Designing an antibody Fv against a YozE SAM-like domain-containing protein

The starting design is an antibody Fv whose loops sit against a lysine- and arginine-rich face of the target, a YozE SAM-like domain-containing protein.

Target sequence: MNFYNYMMKNHLNEKSPRGDLARDMKEDRDFPKNKTGKFKGWKRLIKNYLESQGACYDCMMTFEEAWKEYENCERKRLNLPLLKE

Starting design: VH: EVQLVQSGAEVKKPGESLKISCKGSGYTFANYYNGWVRQMPGKGLEWMGDIRPRDSEIYYSEKFKVQVTISADKSISTAYLQWSSLKASDTAMYYCAREESLGIEGLDYWGQGTLVTVSS VL: DIVMTQTPLSLSVTPGQPASISCRSSQSLVDSDGKSSLHWYLQKPGQSPQLLIYEASNRFEGVPDRFSGSGSGTDFTLKISRVEAEDVGVYYCMQNLEIPYTFGQGTKVEIK

In silico complex, binder last:
């Protein structure tokens, strides 16, 4: 499951900063949906996109937290060690 | 021990079809990307694309996207590279290589290569 | 596509002397975790490529410590502290940050 679909499935209807991010992603016609890389290439693409749109510090922190959650879900699914705190 | 063993050399004529294979052992095959790399005679390395068998996540280099089909059968731990109609310009060595799903080590283990010769 | 440029394309080295190979990318290879998605391979004559260095500076399992990698961003270097006869072959850098993965042109290392 890619990050976009992860956010749509898990946070789209959530009343939270993660939910706000998910709704912003859904409403943003220009949000990067075409992969230019796999896991790490996609993270860099999205991070650069959000920065280019003037995302504030709190928005960028929300993205990093959501990505860490997503990464741990992917690690668990692939039977890989989880990220440490 | 991680191993990738490829099918044997092929001599073909233009217009013929071909499917070459790469069998992985010593690891959980379905959880790794199986990639294909072309080396034309006397030339460098070109990444063609890959597949992760667990979820059939496939990536192609645009250069090769319409020229080849990448597939896998996780029940026999085997990845495939396939042409529907070979050209003389497809003459090359083809390597399979493994990549873990997070891309940390790149292409860490490689098969021995399959030489494909296409001539009239 | 990210273009990878190696220099030199050919290198002739006296046994026991050091060798240095440069790789330059057309874009930064730093991922969002601060790691460079740059890997070094050796293809010995008649053999498959083998991984030497991953993420710019980490030696892969079984690789002798005379091989070292350095650099970040767009400029990377592979060094061999003392070249041995078994080190002959073609060295490639590769990026796996973006699809398609791309290799440098290769650096052929020979013993003179």

Binder residues are marked heavy or light and numbered sequentially along each chain. Heavy Asp50 and Glu99 form salt bridges with target Lys38, while heavy Leu102 rests against target Phe39, Arg75 and Leu80. The light chain reaches target Lys40, Lys43 and Arg44.

All structures and binding outcomes here are computed, not measured. Each variant is built on and compared with the template, meaning the best design so far.

1. Is heavy Asn31Leu + Asp55Thr + Gly103Asn an upgrade? No, a predicted downgrade. In the template, heavy Asn31 hydrogen-bonds to the backbone of target Leu78, heavy Asp55 pairs with target Arg77, and the backbone of heavy Gly103 bonds to target Lys40. The variant cannot be placed reliably, so disruption of these links is only an inference.

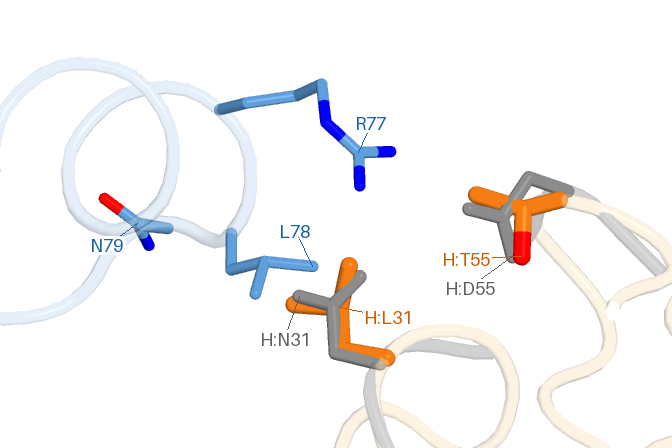
Heavy Asp55Thr + Asn31Leu is laid onto the template's pose, with old side chains gray, new ones orange, and target Arg77, Leu78 and Asn79 blue. The close-ups each come from a single predicted structure, whose polar contacts are dashed; only those that persist from model to model count as bonds in the text.

2. True or false: heavy Leu102Phe + light Leu97Asp changes binding very little. False; predicted binding improves greatly. In CDR-H3, the phenylalanine keeps the leucine's contacts and also reaches target Glu71, Glu74 and Leu78. In CDR-L3, the aspartate trades packing against target Lys40 and Arg44 for a salt bridge to Arg44. Broader packing and matched charge plausibly outweigh the loss of backbone hydrogen bonds to target Arg44 and the bridge to target Arg77. This variant becomes the template.

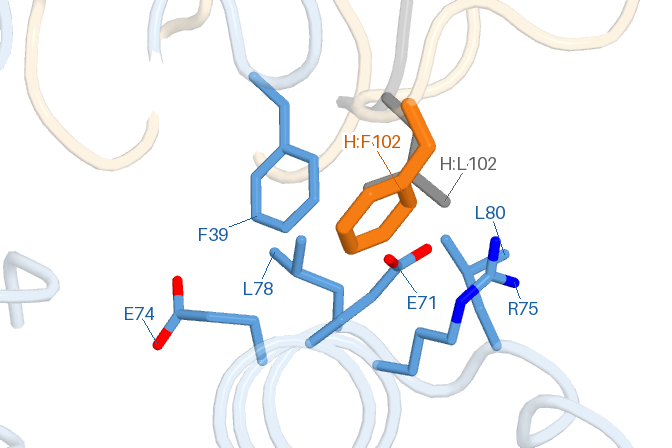
Heavy Leu102Phe is shown with target Phe39, Glu71, Glu74, Arg75, Leu78 and Leu80.

3. Is the heavy Asp50Ala + light Asp97Gly + light Tyr101Phe variant going to bind worse? Yes, far worse in the prediction. No dependable pose emerges. The substitutions remove the acids that pair with target Lys38 and Arg44, along with the tyrosine hydroxyl suited to bonding with Lys38, and any of these losses could matter.

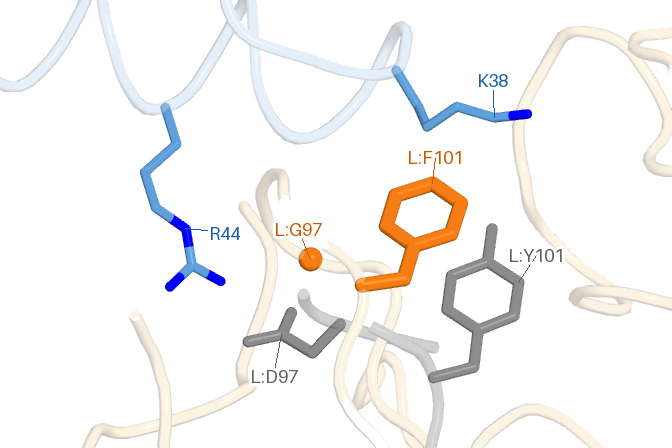
Light Asp97Gly + Tyr101Phe appears beside target Lys38 and Arg44.

4. Is heavy Ser101Val + light Asp31Asn + light Asn96Arg an upgrade? No, it is modelled as a downgrade. Light Asn96 hydrogen-bonds to target Lys40, whereas arginine puts a like charge beside it. That lysine gains a bridge to light Glu55 but loses its bond to light Ser37. Repulsion is a plausible cause, since the other substituted positions only graze the target.

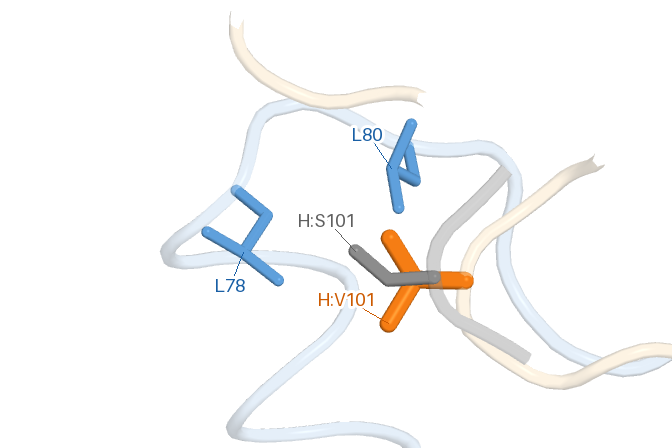
Heavy Ser101Val is drawn with target Leu78 and Leu80.

5. True or false: heavy Arg52Asp + heavy Glu57Ser + light Asp97Leu makes little difference. False; computed binding deteriorates sharply. An acid at heavy 52 looks sensible near target Lys35 and Arg77, but the accompanying substitutions remove salt bridges to target Lys35 and Arg44. With the pose uncertain, the new acid's own effect is unknown.

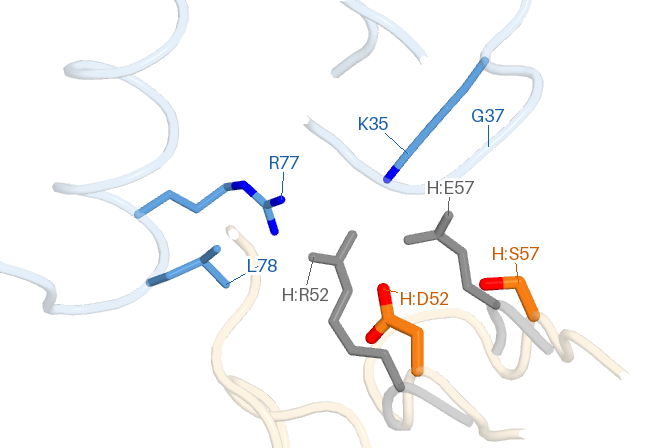
Heavy Glu57Ser + Arg52Asp is overlaid on the template's pose near target Lys35, Gly37, Arg77 and Leu78.

6. Will heavy Tyr33Gln + Arg54Asp + Ser101Val bind worse? Yes, it is expected to. The aspartate turns a like-charge encounter with target Arg77 into a salt bridge, but gives up the arginine's packing there and on target Leu78. The glutamine still lies against target Lys38, and the valine settles against target Phe39. These contacts do not clearly explain the decline.

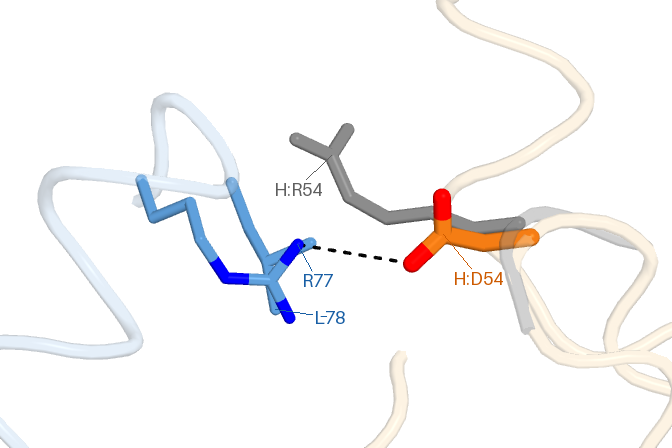
Heavy Arg54Asp is shown beside target Arg77 and Leu78.

7. Is heavy Ser101Thr + light Asp31Gly + light Ser32Leu an upgrade? No, a large predicted downgrade. Heavy Ser101 and light Asp31 make only glancing contact in the template, while light Ser32 lies against target Lys43. A bulkier, nonpolar leucine may suit that charged patch poorly, though there is no trustworthy pose to confirm it.

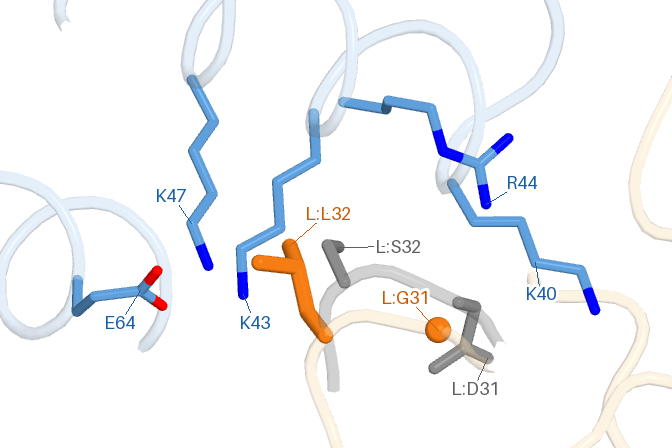
Light Ser32Leu + Asp31Gly is laid onto the template's pose with target Lys40, Lys43, Arg44, Lys47 and Glu64.

8. True or false: light Asp31Asn + Asp97Leu changes binding very little. False; modelled binding deteriorates greatly. The leucine touches target Arg44 but cannot form a salt bridge, and the asparagine removes another nearby acid. Light Asp33 also loses its bridge to target Lys43. Backbone bonds to target Arg44 and the bridge to target Arg77 return without rescuing the variant, suggesting that negative charge near Arg44 matters.

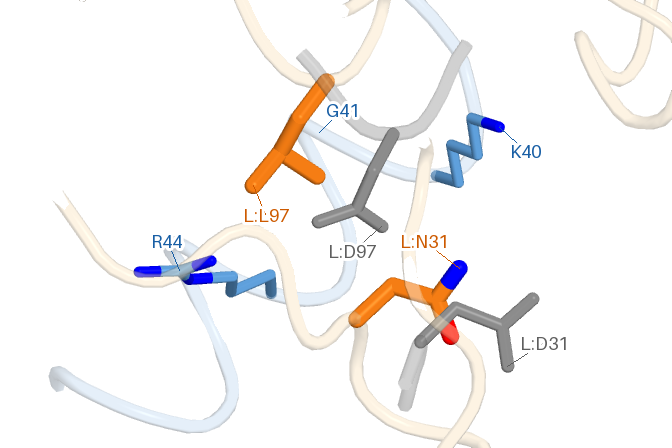
Light Asp97Leu + Asp31Asn appears with target Lys40, Gly41 and Arg44.

9. Is heavy Glu57Ser + heavy Ser101Val + light Asp97Leu going to bind worse? Yes, predicted binding is much worse. The acids that pair with target Lys35 and Arg44 are gone, and the valine replaces a serine with marginal contact. The pose is unresolved, but the result fits the other variants that restore light Leu97.

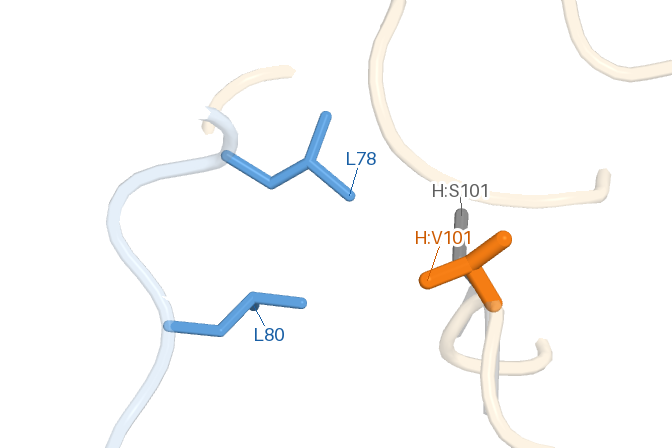
Heavy Ser101Val is shown near target Leu78 and Leu80.

10. Is heavy Glu57Ser + Ser101Pro + Ile104Thr an upgrade? Yes, a predicted upgrade. At previously marginal CDR-H3 positions, the proline now rests on target Leu80 and the threonine hydrogen-bonds to target Arg75. Proline may also stiffen the loop. Light Ser32 gains contacts with target Lys47 and Glu64, while the bridge to target Lys35 and the bond to the backbone of target Leu78 disappear. The credit cannot be divided, and all three substitutions enter the template.

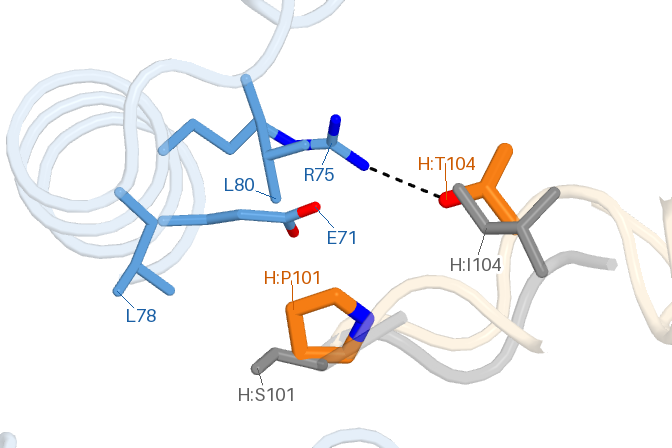
Heavy Ser101Pro + Ile104Thr is drawn with target Glu71, Arg75, Leu78 and Leu80.

11. True or false: heavy Tyr32Phe + light Asp97Tyr + light Ile99Met changes binding very little. True, as computed. The phenylalanine and methionine preserve packing on target Leu80 and Lys38, respectively. Light Tyr97 keeps a backbone bond to target Arg44 and packs against it, while light Asp31 takes over the salt bridge, which may compensate for the lost acid. The template stays unchanged.

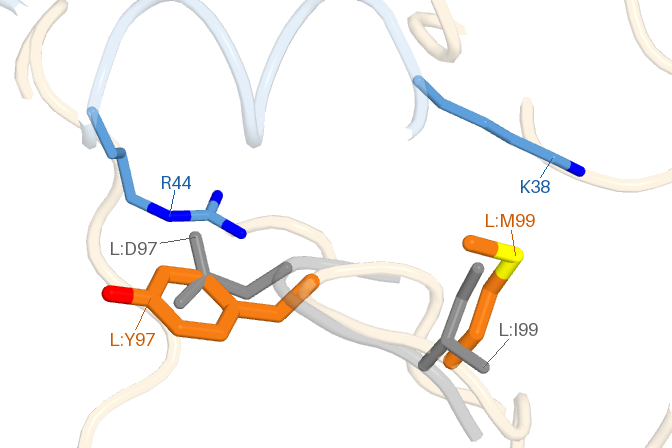
Light Asp97Tyr + Ile99Met appears beside target Lys38 and Arg44.

12. Will heavy Tyr32Arg + Tyr33Phe + Glu100Asp bind worse? Yes, worse in the prediction. Heavy Tyr32 lies against target Leu80, which the arginine hardly reaches. The phenylalanine maintains contact with target Lys38, and the shorter acid loses a faint contact with target Arg75. Poorer cover for the nonpolar leucine is a reasonable explanation.

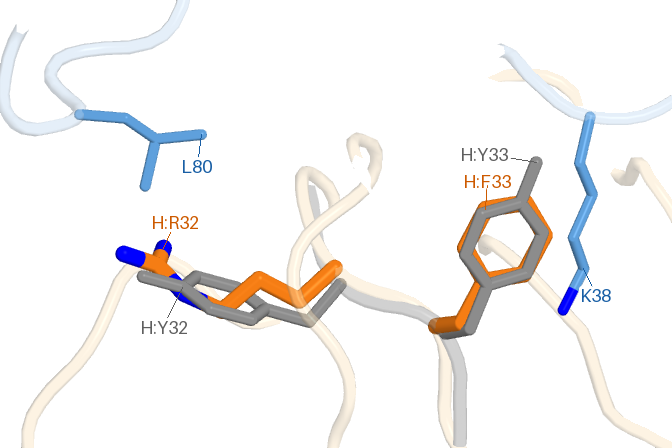
Heavy Tyr33Phe + Tyr32Arg is shown with target Lys38 and Leu80.

13. Is heavy Gly103Gln + light Ser32Arg an upgrade? No, a steep modelled downgrade. In the template, the glycine's backbone bonds to target Lys40, and the serine bonds to target Lys43 and Glu64 beside Lys47. Glutamine could crowd the loop and arginine could repel the lysines, but the variant has no reliable placement to test either idea.

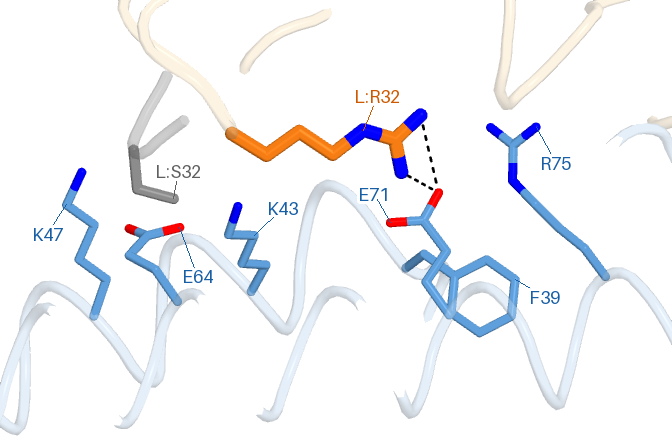
Light Ser32Arg is drawn with target Phe39, Lys43, Lys47, Glu64, Glu71 and Arg75.

14. True or false: heavy Arg54Trp + light Asp33Tyr + light Ser37Tyr makes little difference. False; predicted binding falls sharply. Light Tyr33 reaches target Lys68 and Leu83, but the tryptophan loses the arginine's contact with target Leu78. Light Tyr37 replaces a hydrogen bond to target Lys40 with packing, and heavy Gly103 and Thr104 lose their bonds to target Lys40 and Arg75. Added bulk may be displacing CDR-H3.

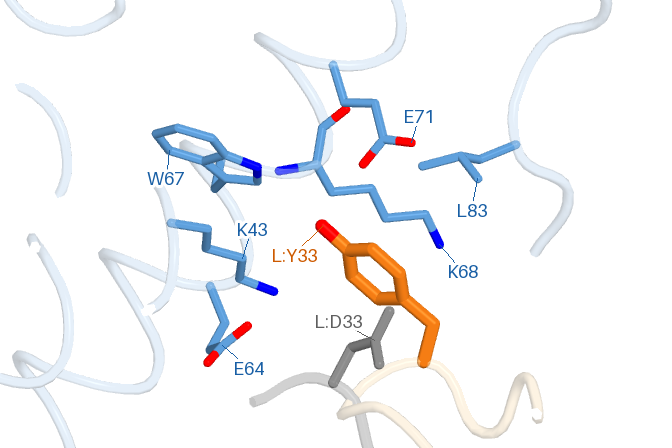
Light Asp33Tyr appears with target Lys43, Glu64, Trp67, Lys68, Glu71 and Leu83.

15. Is heavy Tyr33Trp + Arg52Asn + Phe102Leu going to bind worse? Yes, it is expected to be far worse. The tryptophan still meets target Lys38, and the asparagine removes a like charge near target Lys35. The leucine, however, no longer reaches target Glu71, Glu74 or Leu78, and heavy Tyr32 and Pro101 come away from target Leu80. This points to the lost phenylalanine ring without isolating it.

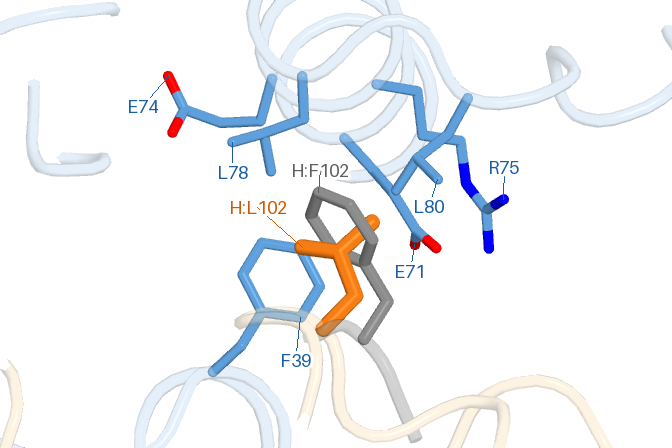
Heavy Phe102Leu is shown with target Phe39, Glu71, Glu74, Arg75, Leu78 and Leu80.

16. Is heavy Arg54Leu + heavy Glu105Ile + light Asp31Gly an upgrade? Yes, a computed upgrade. None of the new residues touches the target consistently, and of the old ones only the arginine does, lying on target Leu78 near Arg77. Relief of charge repulsion may help, but other variants lacking this arginine fare worse, so the contacts leave the gain largely unexplained. This variant becomes the template.

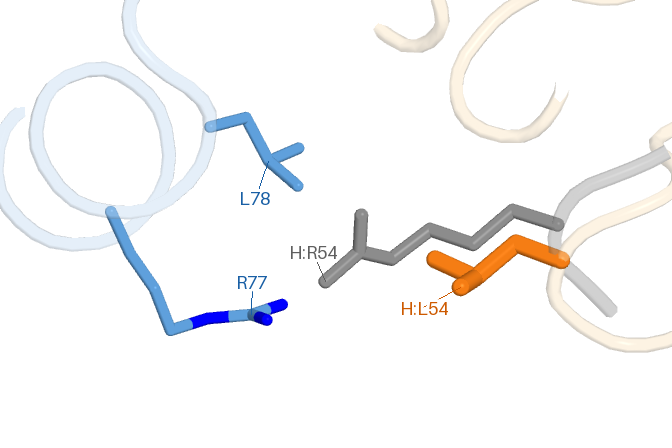
Heavy Arg54Leu is drawn beside target Arg77 and Leu78.

17. True or false: heavy Phe102Asn + light Asn96Asp changes binding very little. False; predicted binding deteriorates greatly. A small polar side chain replaces the ring that spans target Phe39 and the helix around target Arg75. An acid at light 96 might suit target Lys40, the asparagine's hydrogen-bond partner, so lost packing seems the likelier cause, although the pose is uncertain.

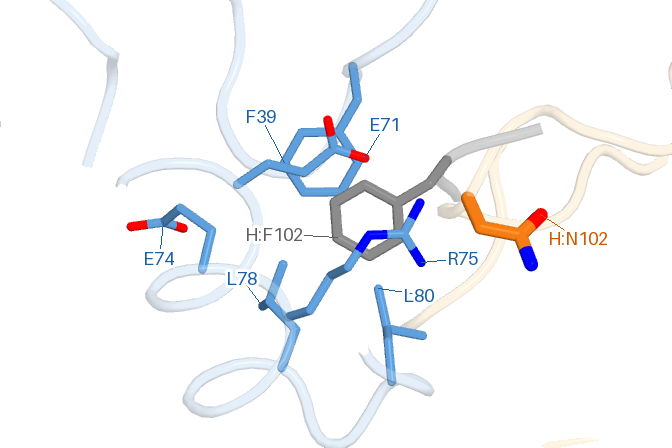
Heavy Phe102Asn appears with target Phe39, Glu71, Glu74, Arg75, Leu78 and Leu80.

The best design overall is variant 16, which has a confidently modelled interface and is predicted to bind far better than the start. It carries heavy Arg54Leu + Glu57Ser + Ser101Pro + Leu102Phe + Ile104Thr + Glu105Ile and light Asp31Gly + Leu97Asp.

Final design: VH: EVQLVQSGAEVKKPGESLKISCKGSGYTFANYYNGWVRQMPGKGLEWMGDIRPLDSSIYYSEKFKVQVTISADKSISTAYLQWSSLKASDTAMYYCAREEPFGTIGLDYWGQGTLVTVSS VL: DIVMTQTPLSLSVTPGQPASISCRSSQSLVGSDGKSSLHWYLQKPGQSPQLLIYEASNRFEGVPDRFSGSGSGTDFTLKISRVEAEDVGVYYCMQNDEIPYTFGQGTKVEIK

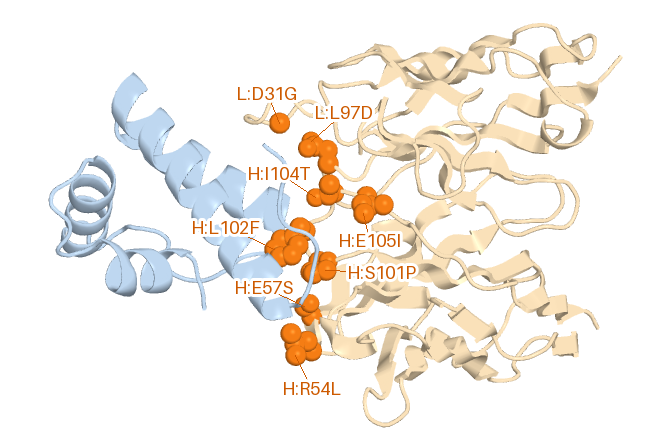
The whole final complex shows the target in pale blue, the binder in pale orange, and side chains that differ from the start as orange spheres.

Because the substitutions come in groups, preferences at single positions are inferences. The predictions favor an aromatic ring at heavy 102, covering target Phe39 and the helix from Glu71 to Leu78. Around it, they favor packing residues at heavy 32 and 101 against target Leu80, and a small hydrogen-bonding residue at heavy 104 for target Arg75.

They also favor specific partners for the basic residues. Target Lys38 takes the acids heavy Asp50 and Glu99, flanked by heavy Tyr33 and light Tyr101. Target Arg44 takes an acid at light 97, for which light Asp31 can apparently stand in. Target Lys40 takes hydrogen bonds from compact residues: heavy Gly103, light Ser37 and light Asn96.

The predictions discourage shrinking heavy Phe102, leaving target Arg44 without an acid, and adding bulk or positive charge near target Lys40 and Lys43. Salt bridges to target Lys35 and Arg77 appear dispensable.